# Fitting a minibinder to a TPR domain surface

How does a small helical protein cover exposed hydrophobic side chains while accommodating the polar and charged groups beside them? That is the problem at this site, where leucine, isoleucine and phenylalanine lie near glutamine, histidine, aspartate and arginine. The target is the ancillary SecYEG translocon subunit/cell division coordinator CpoB TPR domain-containing protein from unclassified Deltaproteobacteria.

Target sequence: MTRAALQLLIALASLGFMSGCYEGPAPALLSDQTTEAAMAMAQSYHTQADIAVENNDLQSAANAMTELIEALERTSKRQDEVADLVMDASGRLSRILSEEGKLDEALEAVESGLERGGERSKTSLFAGYLWQSRGDILRQQGDDRGAVESHRAAIVIFKRLLDQKPSQKP

Starting binder, 65 residues: SRQEIIDIAREGAADPDPEKGQALIVQAFREYKAAGGDDPDLLRELVSALALYLHNREMRRRARR

Predicted complex (target, then binder):
Amino acid sequence: MTRAALQLLIALASLGFMSGCYEGPAPALLSDQTTEAAMAMAQSYHTQADIAVENNDLQSAANAMTELIEALERTSKRQDEVADLVMDASGRLSRILSEEGKLDEALEAVESGLERGGERSKTSLFAGYLWQSRGDILRQQGDDRGAVESHRAAIVIFKRLLDQKPSQKP
Amino acid sequence: SRQEIIDIAREGAADPDPEKGQALIVQAFREYKAAGGDDPDLLRELVSALALYLHNREMRRRARR
Repeated sequence: MTRAALQLLIALASLGFMSGCYEGPAPALLSDQTTEAAMAMAQSYHTQADIAVENNDLQSAANAMTELIEALERTSKRQDEVADLVMDASGRLSRILSEEGKLDEALEAVESGLERGGERSKTSLFAGYLWQSRGDILRQQGDDRGAVESHRAAIVIFKRLLDQKPSQKP
Repeated sequence: SRQEIIDIAREGAADPDPEKGQALIVQAFREYKAAGGDDPDLLRELVSALALYLHNREMRRRARR
């Protein structure tokens, strides 16, 4: 698997982004144009971040995720899909900041994403990814207890999702 | 062994059969707990494999639409 193909898969699972094939959260239905516009905007910003990463410009990649989050915050947040997009972008922002060595900022991005996710932060796969990121950041900071607690929080979400059969609906 | 537990989890995440993959993930977590369940780096690896398994399962679901 090439770097680009691996990045596509990992971004959906871990960072919530796939280069060139971003799928994002599934729409609940043929939802309103606001949700579809938010998805398209997210895809554009994620592509912008991909280009910045390919050019080894992590600051521009982080700026793209910050701008996406701010733009998403200006839309309605009552929709589950928008909350998921915010958490996904927050997760990617945290990973970019961690790669730059900005661990305090990375942690702030994770915690802010969990807060902004509202009720979705209790159940969404993207919240699980945020808890993983929190665990990785805290481990890098030498806080092993916090890292374990964060990974256990991710397991709570992932176990709930694991107990749902792939062919079953919510 | 530690590496064996990691290898089982990674095999589970990559397995094209979602039921076999899930069983391998569960086995890896069971062996982790049996070994003491107190290695934070091993826990991180297992959680990462579980996340990848869930990602792959979701992608297969979307592809079957």

All structures and binding outcomes here come from computation, and none is measured.

The binder engages mainly through helix 3, laying L43, V47, L50 and L54 along a target helix that includes V148, H151, I155, F158 and L162. Helix 2 contributes Q22 and F29. Each trial edits the working design, meaning the best binder so far, and is compared with it.

## Trial 1: R44H, V47I, A51N

What these helix 3 edits do to predicted binding is weaken it greatly. Originally, R44 forms a salt bridge with target D136, V47 nestles among target Q132, H151, I155 and F158, and A51 meets target Y129 and F158. The variant cannot be placed reliably. Crowding at positions 47 and 51 is plausible, but no edit is tested alone, and the starting design stays.

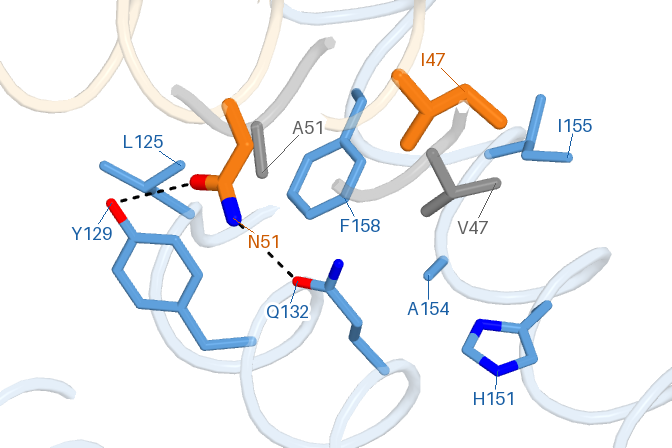
V47I and A51N near target Y129, Q132, H151 and F158, with old side chains gray, new ones orange and target residues blue. The close-ups each come from a single predicted structure, whose polar contacts are dashed; the text goes by what most predictions agree on, which may be fewer bonds.

## Trial 2: D41L, L54R, R62W

Predicted binding goes down sharply with these edits. In the working design, D41 pairs with target R139, L54 sits among target L125, F158, L161 and L162, and R62 hydrogen-bonds to the backbone of target G24. No dependable pose emerges for the variant. Putting a charge into the hydrophobic surroundings of position 54 is a likely cost, though the other edits may contribute.

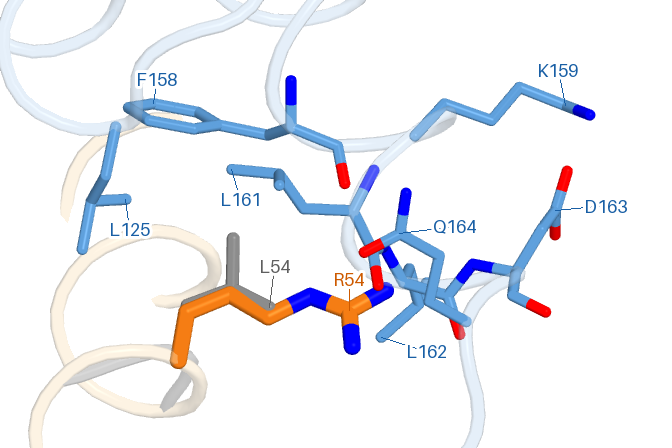
L54R, laid onto the earlier pose, beside target L125, F158, L161 and L162.

## Trial 3: Q22W

With Q22W, predicted binding holds about steady. The tryptophan on helix 2 rests against target L162, as the glutamine does. The pose shifts, bringing binder P40 to target D144 but separating L50 from target L162 and A51 from target Y129, and breaking the hydrogen bond from R57 to target L161. Gains and losses may cancel, and Q22 stays.

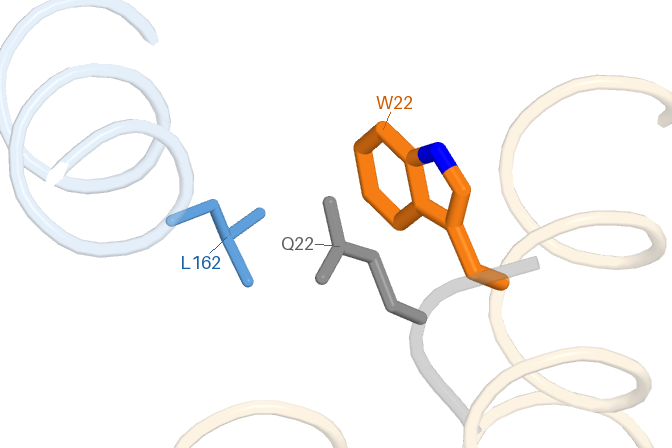
Q22W beside target L162.

## Trial 4: R57N, M59L

With R57N and M59L in place, the binder is predicted to fall far short of the working design. R57 hydrogen-bonds to the backbone of target L161, while M59 has no consistent partner. Asparagine may be too short to reach that backbone, but the variant's placement is too uncertain to show this.

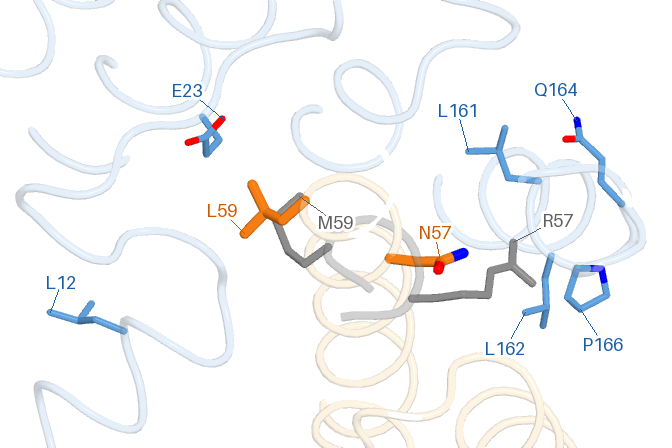
R57N and M59L with target E23, L161, Q164 and P166.

## Trial 5: R44G

R44G is predicted to make the binder more potent at binding the target. The arginine's salt bridge with target D136 disappears, and glycine only grazes target H151, while binder P40 gains contact with target D144. Removing a bulky side chain may let this end of helix 3 settle more comfortably. An exposed salt bridge can be worth little, since water already solvates both charges well. R44G joins the working design.

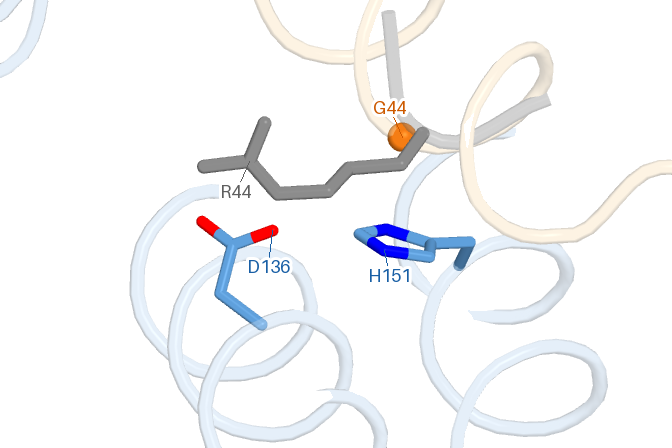
R44G beside target D136 and H151.

## Trial 6: P18I, M59N

Carrying P18I and M59N, the binder is expected to bind less readily. Position 18, on helix 2, has no lasting target contact before or after. M59 now lies against target E23 in the working design, and asparagine gives that up. The pose also shifts, costing R62 its hydrogen bond to target G24. These losses could explain the decline, as could an indirect effect of replacing the proline.

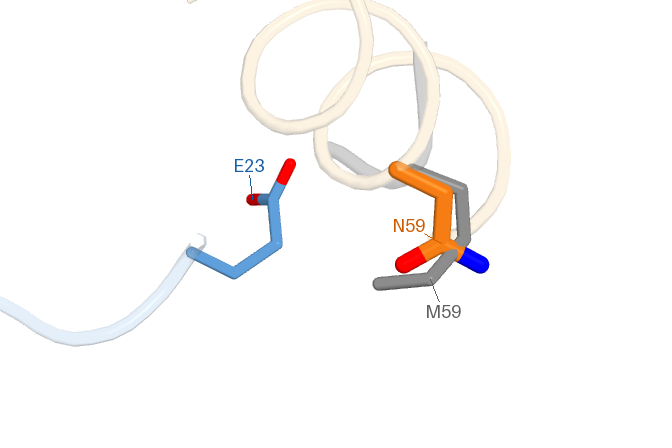
M59N beside target E23.

## Trial 7: E19N, D41A, L50A

These edits greatly weaken modelled binding. A41 cannot keep the salt bridge with target R139, and A50 scarcely reaches target F158, whereas leucine covers both F158 and L162. N19 brushes target P166. The shifted pose brings binder I25, P40 and L43 against target L162, V148 and I155 respectively, apparently too little to repay the losses.

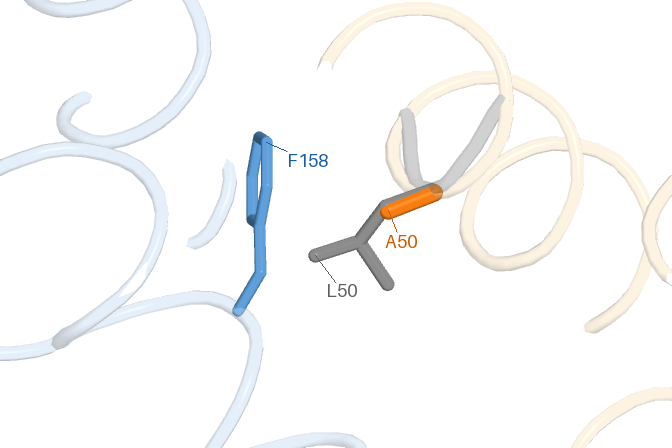
L50A near target F158, with the old binder laid onto the new pose.

## Trial 8: P18S, V47E

For P18S with V47E, predicted binding drops steeply. P18 has no regular partner, but V47 occupies the middle of the interface, against target Q132, H151, I155 and F158. No trustworthy pose results. The likelier cause is the glutamate, whose charge would have to shed water in a largely nonpolar space.

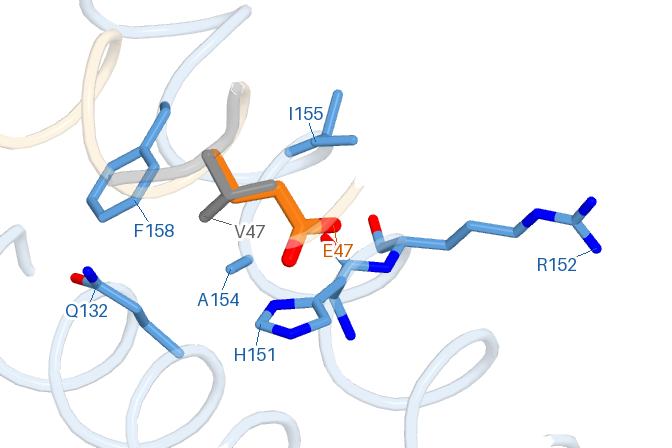
V47E, laid onto the earlier pose, among target Q132, H151, I155 and F158.

## Trial 9: L50K

With L50K, computed binding weakens severely. Leucine lies against target F158 and L162, whereas lysine forms a salt bridge with target E111 in a different pose. This isolated edit suggests that the original patch needs a nonpolar partner at position 50. A new salt bridge says little about quality when the binder has to reposition to make it.

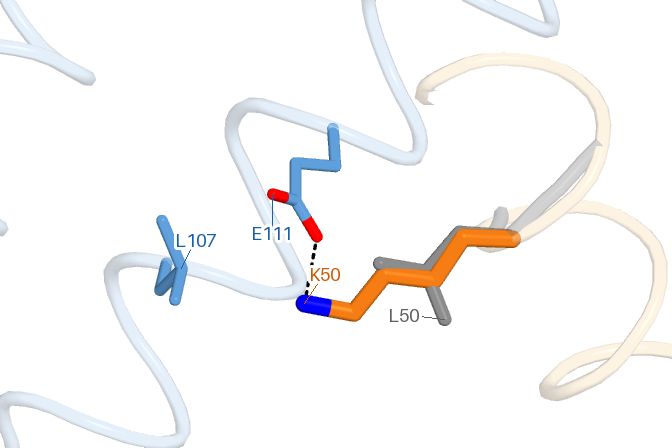
L50K near target L107 and E111, with the old binder laid onto the new pose.

## Trial 10: E19A, D41Y

With E19A and D41Y in place, the binder underperforms the working design in the prediction. Neither residue at position 19 holds a steady contact. At position 41, tyrosine only skims target R139, the aspartate's salt bridge partner, and the pose shifts. Loss of that charge pairing is the simplest explanation, although it is not isolated.

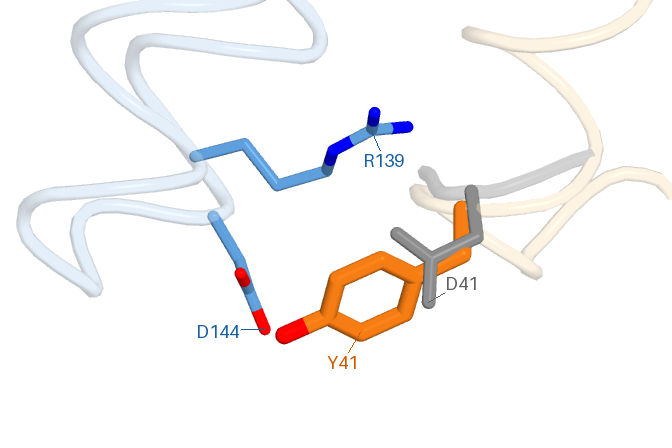
D41Y beside target R139 and D144.

## Trial 11: Q22N, L50Q

Q22N and L50Q are predicted to leave the binder far less potent at binding. Both original residues touch target L162, and L50 also meets target F158. The variant has no well-defined placement. A polar amide at position 50 probably suits this patch poorly, in line with L50K, and shortening residue 22 may add to the cost.

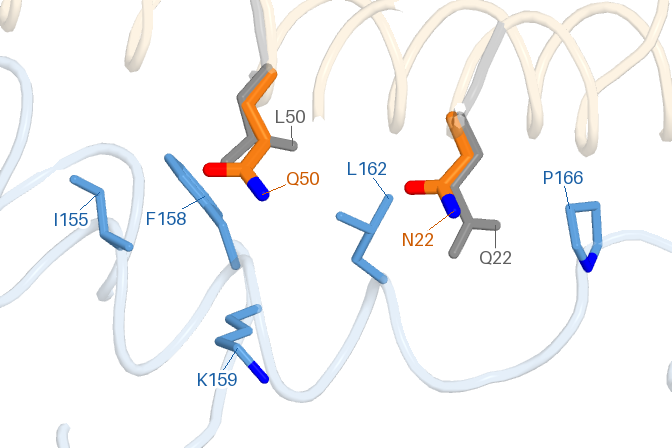
Q22N and L50Q, laid onto the earlier pose, near target F158 and L162.

## Trial 12: Q22K, A51G

Given Q22K and A51G, the binder is expected to bind more readily. K22 keeps the contact with target L162. Where alanine rests against target Y129 and F158, glycine makes a backbone hydrogen bond to Y129, perhaps because losing the methyl group opens access to the main chain. In the shifted pose, P40 reaches target V148 and R62 loses its bond to target G24. Neither edit can take sole credit, and both join R44G in the working design.

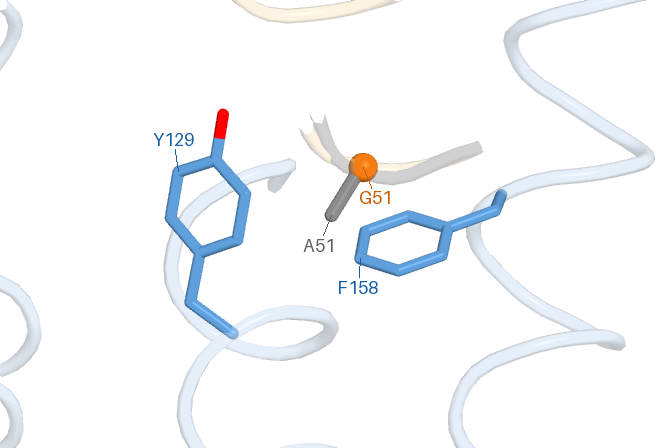
A51G near target Y129 and F158, with the old binder laid onto the new pose.

## Trial 13: V47M, L54F

What V47M and L54F do to predicted binding is weaken it drastically. V47 and L54 both sit in well-surrounded positions flanking target F158, and the variant finds no convincing pose. Since both replacements are hydrophobic, the trouble is probably size or shape: a larger side chain at either position could hold the helices apart.

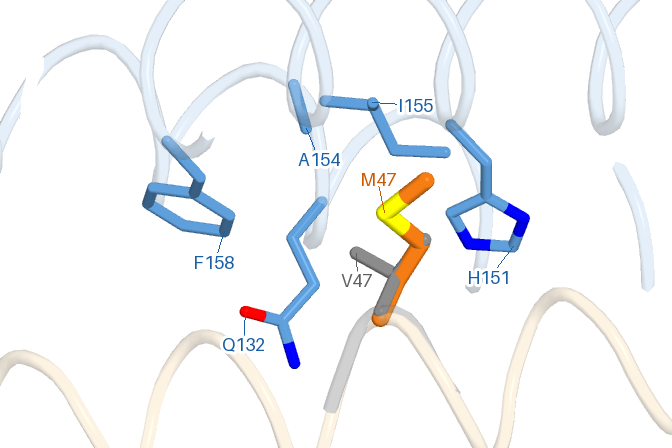
V47M, laid onto the earlier pose, among target Q132, H151, I155 and F158.

## Trial 14: L43K, R62I

Modelled binding goes far down with L43K and R62I. In the working design, L43 leans on target V148 and H151, and R62 now touches target L15. The variant's contacts cannot be read with confidence. Lysine may put a charge where a nonpolar group fits better, though the effect of R62I cannot be separated out.

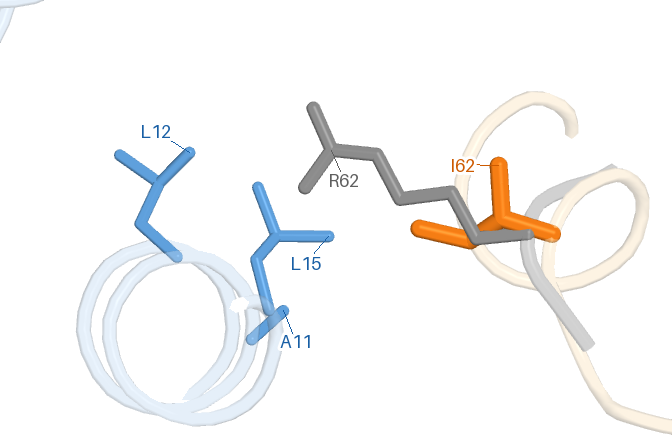
R62I, laid onto the earlier pose, near target A11, L12 and L15.

## Trial 15: L50Y, L54V

With L50Y and L54V, predicted binding weakens greatly. Both leucines help cover target F158 and L162, and L54 also reaches target L125 and L161. No reliable arrangement is found for the variant. Valine is shorter and less favorable in a helix, while tyrosine brings a hydroxyl that needs a partner, so either could be responsible.

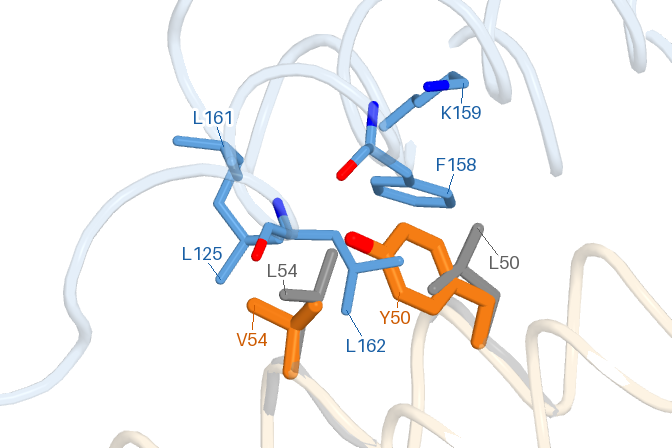
L54V and L50Y, laid onto the earlier pose, near target L125, F158, L161 and L162.

## Trial 16: L43F, R57L

With L43F and R57L in place, the binder is predicted to trail the working design by a wide margin. F43 keeps target V148 and H151 and adds R152 and I155. However, L57 loses the hydrogen bond to the backbone of target L161, and in the shifted pose G51 loses its bond to target Y129. Broader contact at one position apparently fails to offset losses farther along the helix.

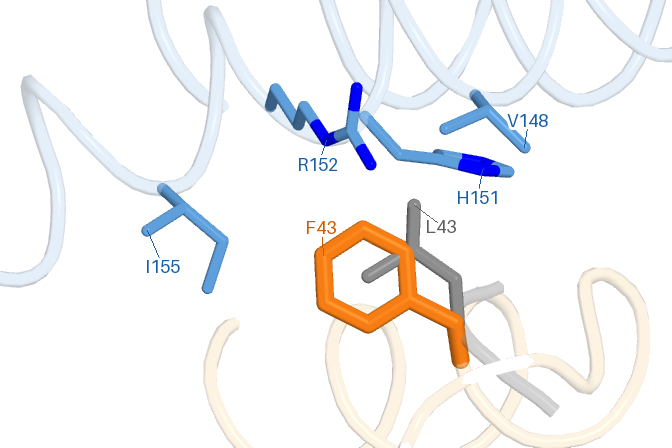
L43F among target V148, H151, R152 and I155.

## Trial 17: G51S, Y53R

G51S and Y53R leave the binder about equally potent in predicted binding. S51 trades the backbone bond to target Y129 for a hydrogen bond to target Q132 and contact with F158. R53 hardly reaches target L162, on which the tyrosine rests. As the pose shifts, K22 pairs with target D163, and L50 moves from target L162 to I155. The exchanges seem to balance, and neither edit is kept.

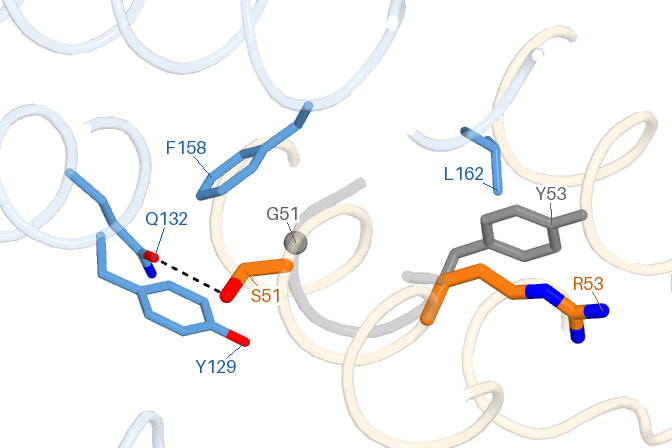
G51S and Y53R with target Y129, Q132, F158 and L162.

## Trial 18: K33E, L50F, R61A

Carrying K33E, L50F and R61A, the binder is predicted to bind more readily. F50 retains target F158 and L162 and extends to K159, suggesting room for a larger nonpolar group. E33, on helix 2, lightly touches target R152, and position 61 moves from target P170 to P166. The shifted pose adds hydrogen bonds from R57 and R62 to the backbones of target Q164 and G24 respectively, and brings M59 against target E23. All three edits are kept, with their separate shares unknown.

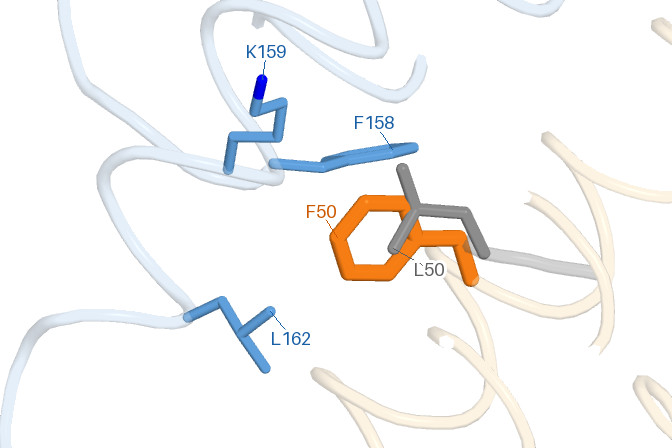
L50F beside target F158, K159 and L162.

## The resulting design

The best design overall carries Q22K, K33E, R44G, L50F, A51G and R61A. It is predicted to bind far better than the starting binder, and its interface is modelled with confidence.

Final sequence: SRQEIIDIAREGAADPDPEKGKALIVQAFREYEAAGGDDPDLLGELVSAFGLYLHNREMRARARR

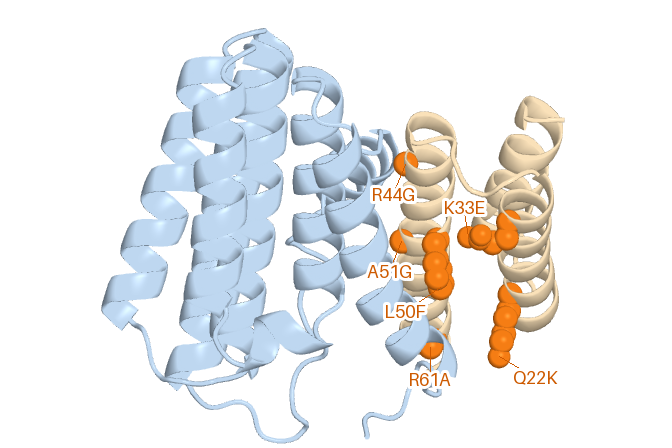
The whole final complex, with the target pale blue, the binder pale orange and side chains that differ from the start as orange spheres.

## What this target wants from a binder

The predictions favor a nonpolar stripe along binder helix 3: leucine at 43 against target V148 and H151, compact valine at 47 against target I155 and F158, leucine or phenylalanine at 50 over target F158 and L162, and leucine at 54 beside target L125 and L161. Next to the stripe, they favor small residues, with glycine at 44 and glycine or possibly serine at 51.

Around this core, the favored design keeps aspartate at 41 for target R139 and long hydrogen-bond donors, R57 and R62, for the target backbone. Binder K22 and Y53 help cover target L162, and F29 covers target I155.

The predictions argue against charged or polar residues in the stripe, most directly at position 50. Enlarging 47 and 54, shortening 50 or 54, and giving up D41 or R57 also look unfavorable, though that evidence comes from combined edits.